User: The target is a stress-response A/B barrel domain-containing protein from Microbotryomycetes.

Target sequence: MGLITHIVSFTYAPTVSSSEKHLIASSFLALKERCALPKDFYANTQAEAESDEARVEGETLDGGRYIVECSGGCNNSPEGFSRGFEHTFILTFRNKQERDYYLDRDPAHQAFKEMLGGKLADDGKSKLIGVWVFDFEAGVFE

Starting minibinder: STFREVGERFMRRLIADGASPEQAEETARRAARRIRREPEKFETFRLAVAQPRPPWEVMLFLGITF

Reply: All structures and binding outcomes here are computed predictions, not measurements.

User: If I introduce L62K and G63S into the binder, what happens to binding?

Reply: Predicted binding falls sharply, so the starting design remains the incumbent. Its L62 only grazes target Q110, while the G63 backbone hydrogen-bonds to target K113. The mutant cannot be placed reliably. The loop may need glycine's flexibility, but either change could be responsible.

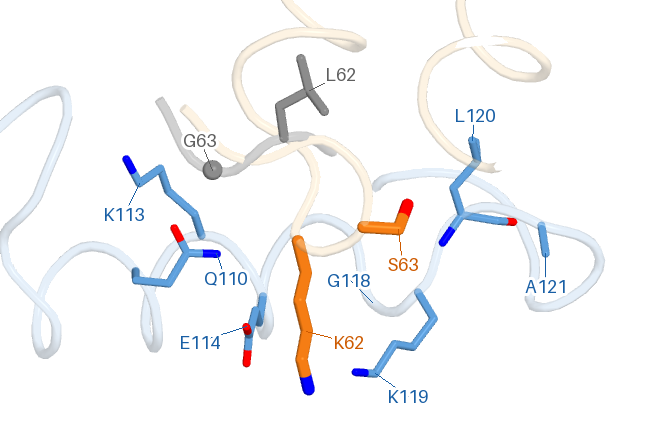
G63S and L62K overlaid on the earlier pose near target Q110 and K113, with old side chains gray, new ones orange and target residues blue. Throughout, dashed lines are the polar contacts of just the one model drawn; the text follows the consensus of the predictions, so the two can differ.

User: Should I expect F66Y to boost binding?

Reply: No, expect a decline. Binder F66 nestles among target V8, F10, L116, L128 and V131, its backbone hydrogen-bonding to target Y102 and H109. With tyrosine the pose becomes uncertain, perhaps because this greasy pocket accommodates a hydroxyl poorly.

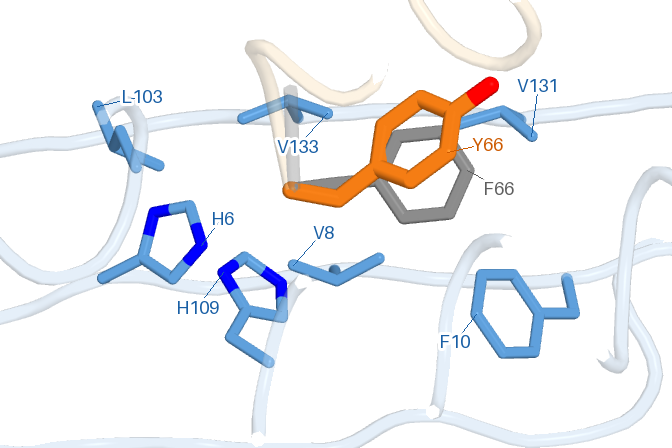
F66Y among target V8, F10, H109 and V131.

User: Is E57I an upgrade over the incumbent?

Reply: No, it's a predicted sideways move. Binder E57 hydrogen-bonds to target S126, whereas isoleucine finds no lasting partner. Binder T44 and A48 also leave target L120, but new contacts, including a salt bridge from binder R53 to target D123, may compensate. E57 stays.

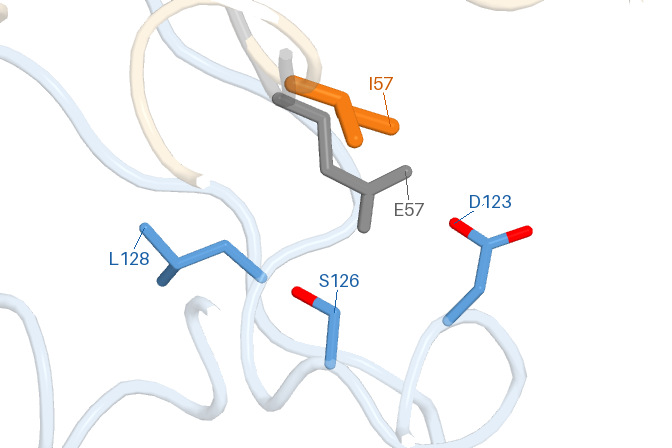
E57I near target D123, S126 and L128.

User: What happens to binding with F61L and F66I together?

Reply: Modelled binding stays put, and neither change is kept. Binder residue 61 shifts from target G117 and L120 to G118 and K119. Binder I66 retains the backbone hydrogen bonds and rests against target F10, F28 and V131, suggesting that the pocket accepts another hydrophobic shape.

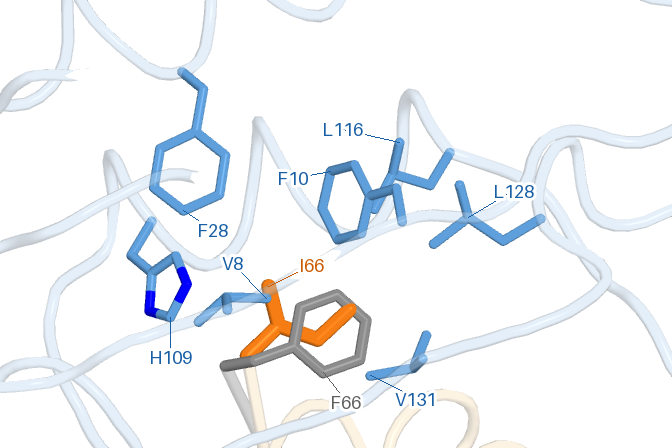
F66I among target F10, F28 and V131.

User: Should I expect a boost from E38H?

Reply: No, expect no change. Binder E38 sits in a loop without a stable target partner, and histidine merely brushes the target's own E57. Binder A48 loses contact with target L120, apparently at little cost. The incumbent stands.

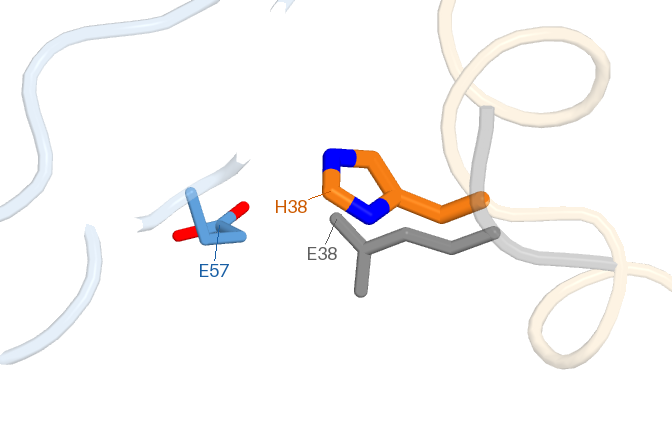
E38H beside target E57.

User: Is E57R an upgrade for binding?

Reply: Yes, it's a predicted upgrade and becomes the incumbent. From the binder's fourth helix, arginine keeps the hydrogen bond to target S126 and adds one to the backbone of target L128. Its long reach and hydrogen-bond donors probably explain the gain. Binder R53 also pairs with target D123, but E57I produces that bridge without a net benefit.

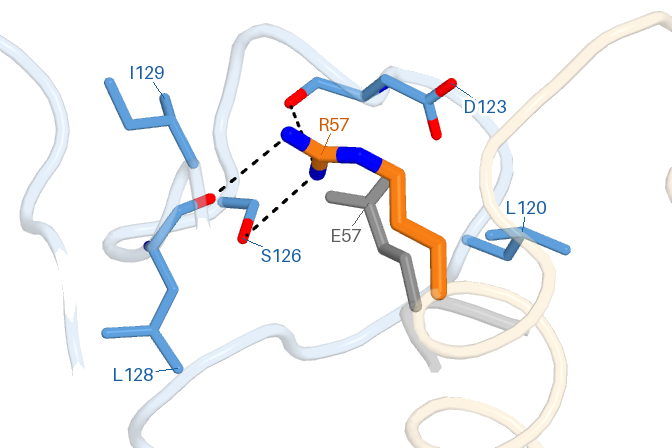
E57R with target D123, S126 and L128.

User: Suppose I add R36N and G63E. How does binding respond?

Reply: It drops steeply in the prediction, leaving no trustworthy pose. Binder R36 has no regular partner here, while the G63 backbone hydrogen-bonds to target Q110 and K113. Losing glycine is thus the likelier cause, though the pairing prevents certainty.

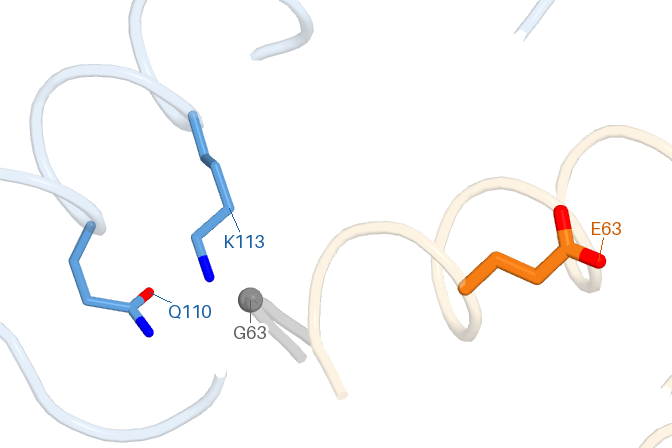
G63E superimposed on the earlier pose beside target Q110 and K113.

User: Is R30E likely to boost binding?

Reply: No, expect a large decline. R30, in the binder's second helix, forms a salt bridge with target D104. Glutamate presumably turns that attraction into repulsion, and the mutant has no dependable placement.

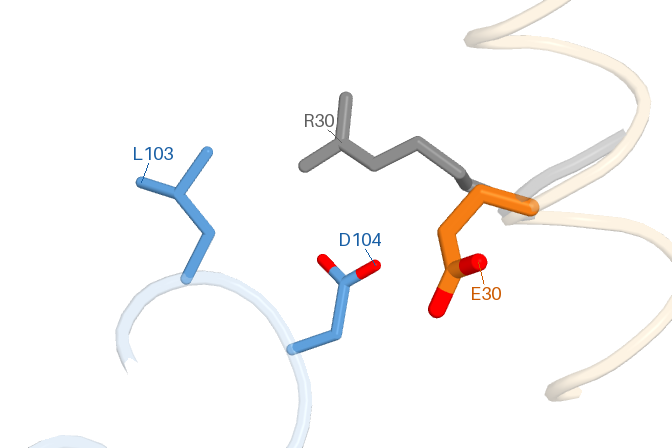
R30E overlaid on the earlier pose near target L103 and D104.

User: Are R57Q and F66Q together an upgrade?

Reply: No, they're a major predicted downgrade. Binder Q57 loses the hydrogen bonds to target S126 and L128, while binder Q66 gives up the pocket and just skims target V133. Polar glutamine plausibly suits that pocket poorly, but both changes may contribute.

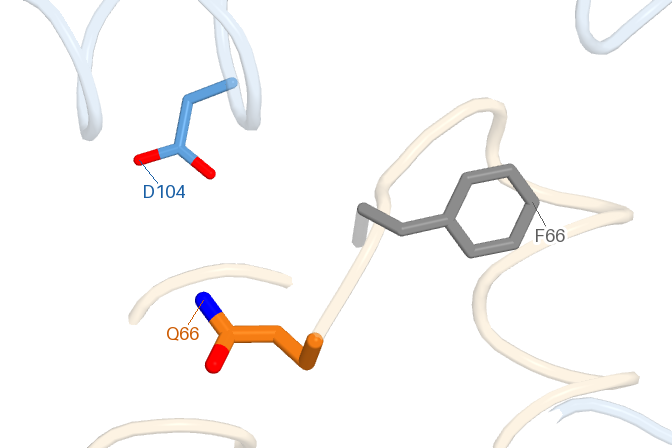
F66Q and target D104, with the old binder laid onto the new pose.

User: If I introduce R36Q, what happens to binding?

Reply: It is predicted to hold steady. Neither side chain engages the target consistently from this spot in the second helix. Binder R34 loses its hydrogen bond to target Q110, with no evident penalty. R36 stays.

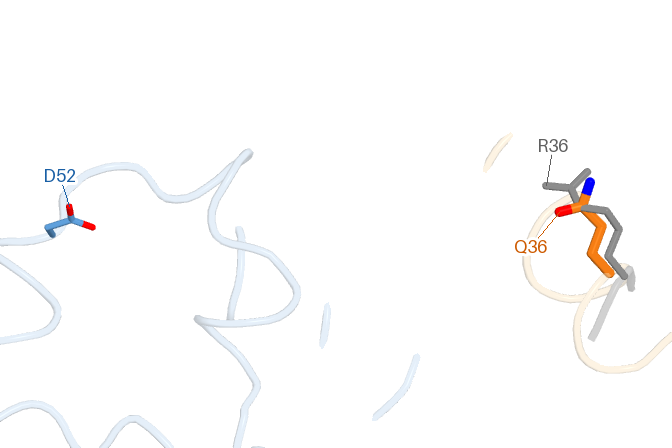
R36Q near target D52.

User: Should I expect R34A with T65I to boost binding?

Reply: Yes, a boost is likely, and both join R57 in the incumbent. Alanine gives up binder R34's hydrogen bonds to target Q110 and the D104 backbone. Binder residue 65 loses its backbone hydrogen bond to target K113, and as isoleucine only lightly touches target L103, H109 and K113. These contacts don't explain the gain, and neither change can be credited alone.

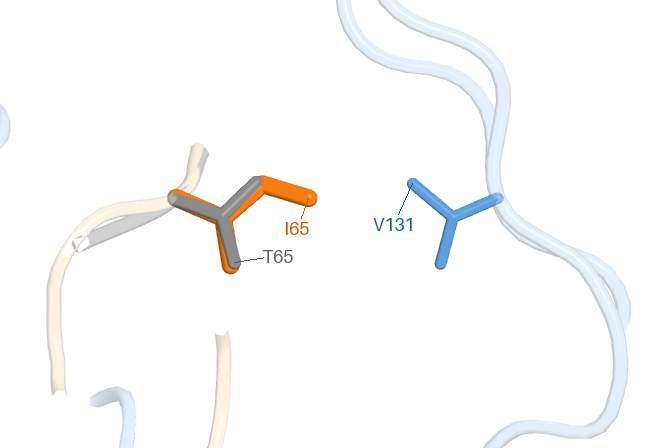
T65I with target V131.

User: Is W56Y plus I64Y an upgrade over this incumbent?

Reply: No, it's a severe computed downgrade, with no convincing pose. Binder W56 lies across target L128, I129, G130 and V131, and binder I64 leans on target D104. Tyrosine may cover the first patch less well or crowd the second.

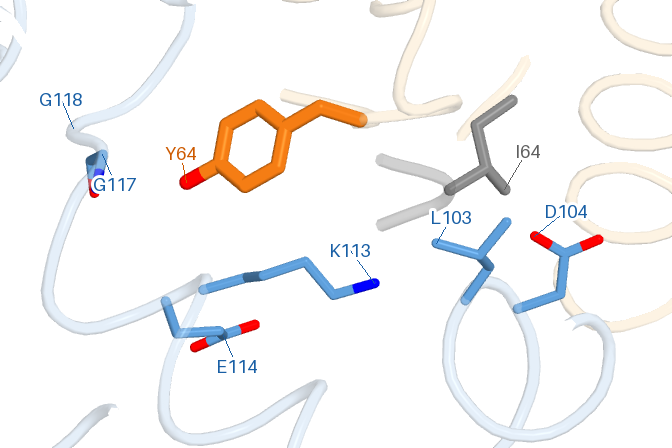
I64Y superimposed on the earlier pose near target L103, D104 and K113.

User: What does F66E do to binding?

Reply: Predicted binding decreases greatly, and the pose becomes unreliable. Glutamate would replace the ring packed against target V8, F10 and V131 with a charge, which is probably costly to bury.

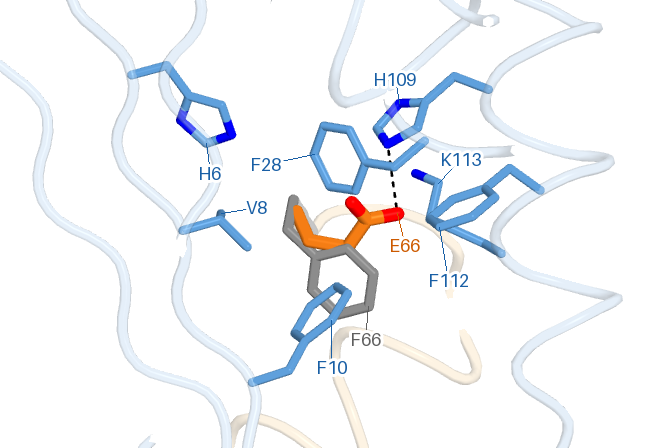
F66E among target H6, V8, F10 and F112.

User: Should I expect P52G to boost binding?

Reply: Yes, a boost is predicted, and G52 is carried forward. Neither proline nor glycine makes lasting target contact from this loop, but binder F66 now also meets target F112. A more flexible loop might let the binder settle better, though that link is indirect.

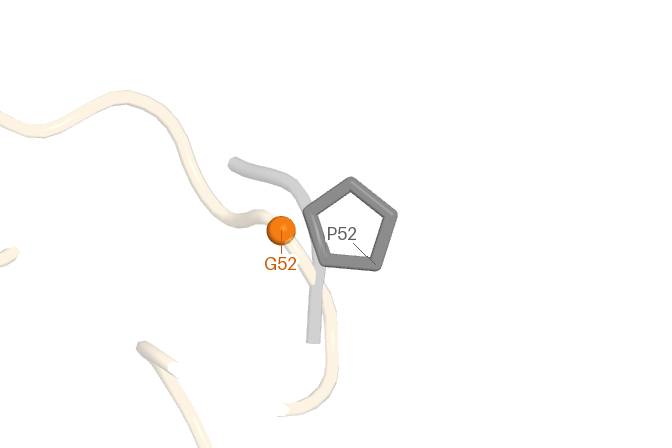
P52G, with no target residue close enough to draw.

User: Do W56E and G63H amount to an upgrade?

Reply: No, they're a large predicted downgrade. Binder E56 loses tryptophan's packing along target L128 to V131. Binder H63 keeps the backbone hydrogen bond to target K113 and rests against Q110, though without the former bond there. The lost aromatic packing looks the stronger explanation, but it isn't isolated.

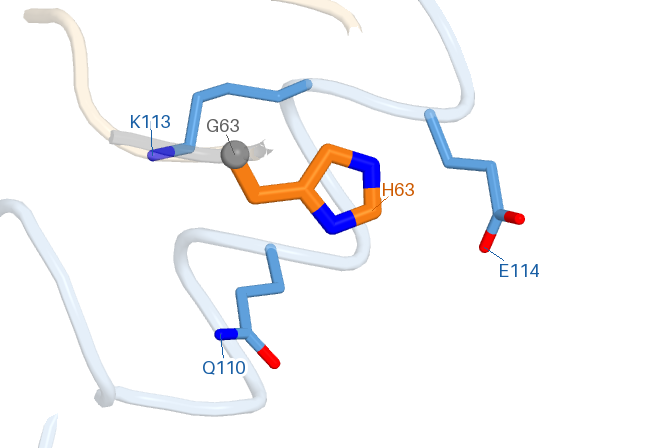
G63H beside target Q110, K113 and E114.

User: If I introduce R53H, what happens to binding?

Reply: Modelled binding decreases. Binder R53 reaches from its loop to lie against target L120 and hydrogen-bond to that residue's backbone. Histidine touches target D123 instead, and binder A48 also leaves L120. Packing gained elsewhere apparently fails to compensate.

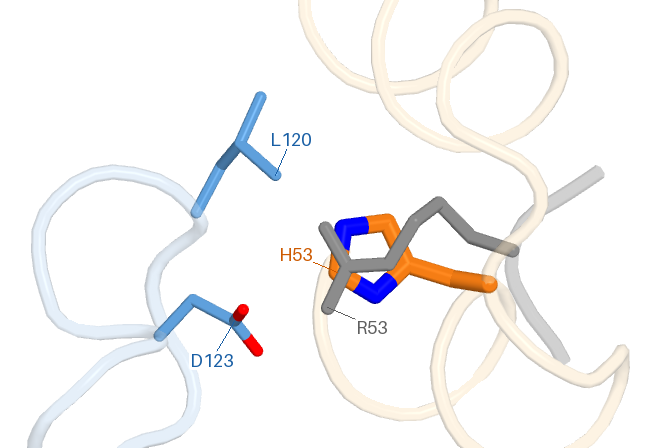
R53H with target L120 and D123.

User: Should I expect a boost from F66R?

Reply: No, expect a steep decline. Binder F66 fills the hydrophobic pocket while its backbone hydrogen-bonds to target H6, Y102 and H109. The arginine mutant cannot be positioned with confidence, suggesting that positive charge is as unwelcome there as negative.

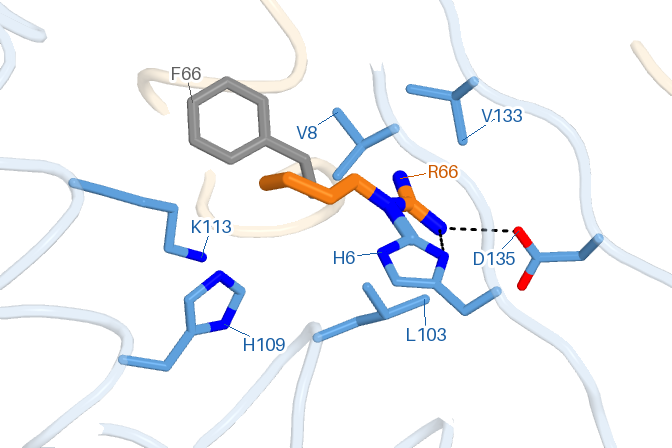
F66R near target H6, V8, H109 and V133.

User: Which design is best overall, and what does this target want?

Reply: The best carries R34A, P52G, E57R and T65I. It is predicted to bind far better than the start, with a confidently modelled interface.

Final sequence: STFREVGERFMRRLIADGASPEQAEETARRAARAIRREPEKFETFRLAVAQGRPPWRVMLFLGIIF

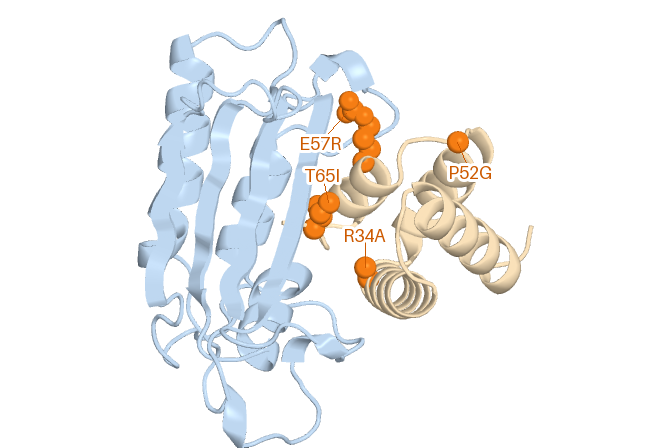
The final complex, with the target pale blue, the binder pale orange and side chains differing from the start as orange spheres.

The predictions favor a hydrophobic side chain at binder position 66, in the pocket around target V8, F10 and V131. Phenylalanine fits, and isoleucine is tolerated alongside F61L. They also favor arginines at binder 30, pairing with target D104, at 53, holding target L120, and at 57, reaching target S126 and the L128 backbone.

Binder W56, covering target L128 to V131, and binder G63, beside target Q110 and K113, look worth keeping, though the evidence comes from paired changes. Binder G52 and the A34 and I65 pair are favored despite little direct contact.

The predictions argue against polar or charged side chains at binder 66, tyrosine included, and against glutamate at 30 or histidine at 53.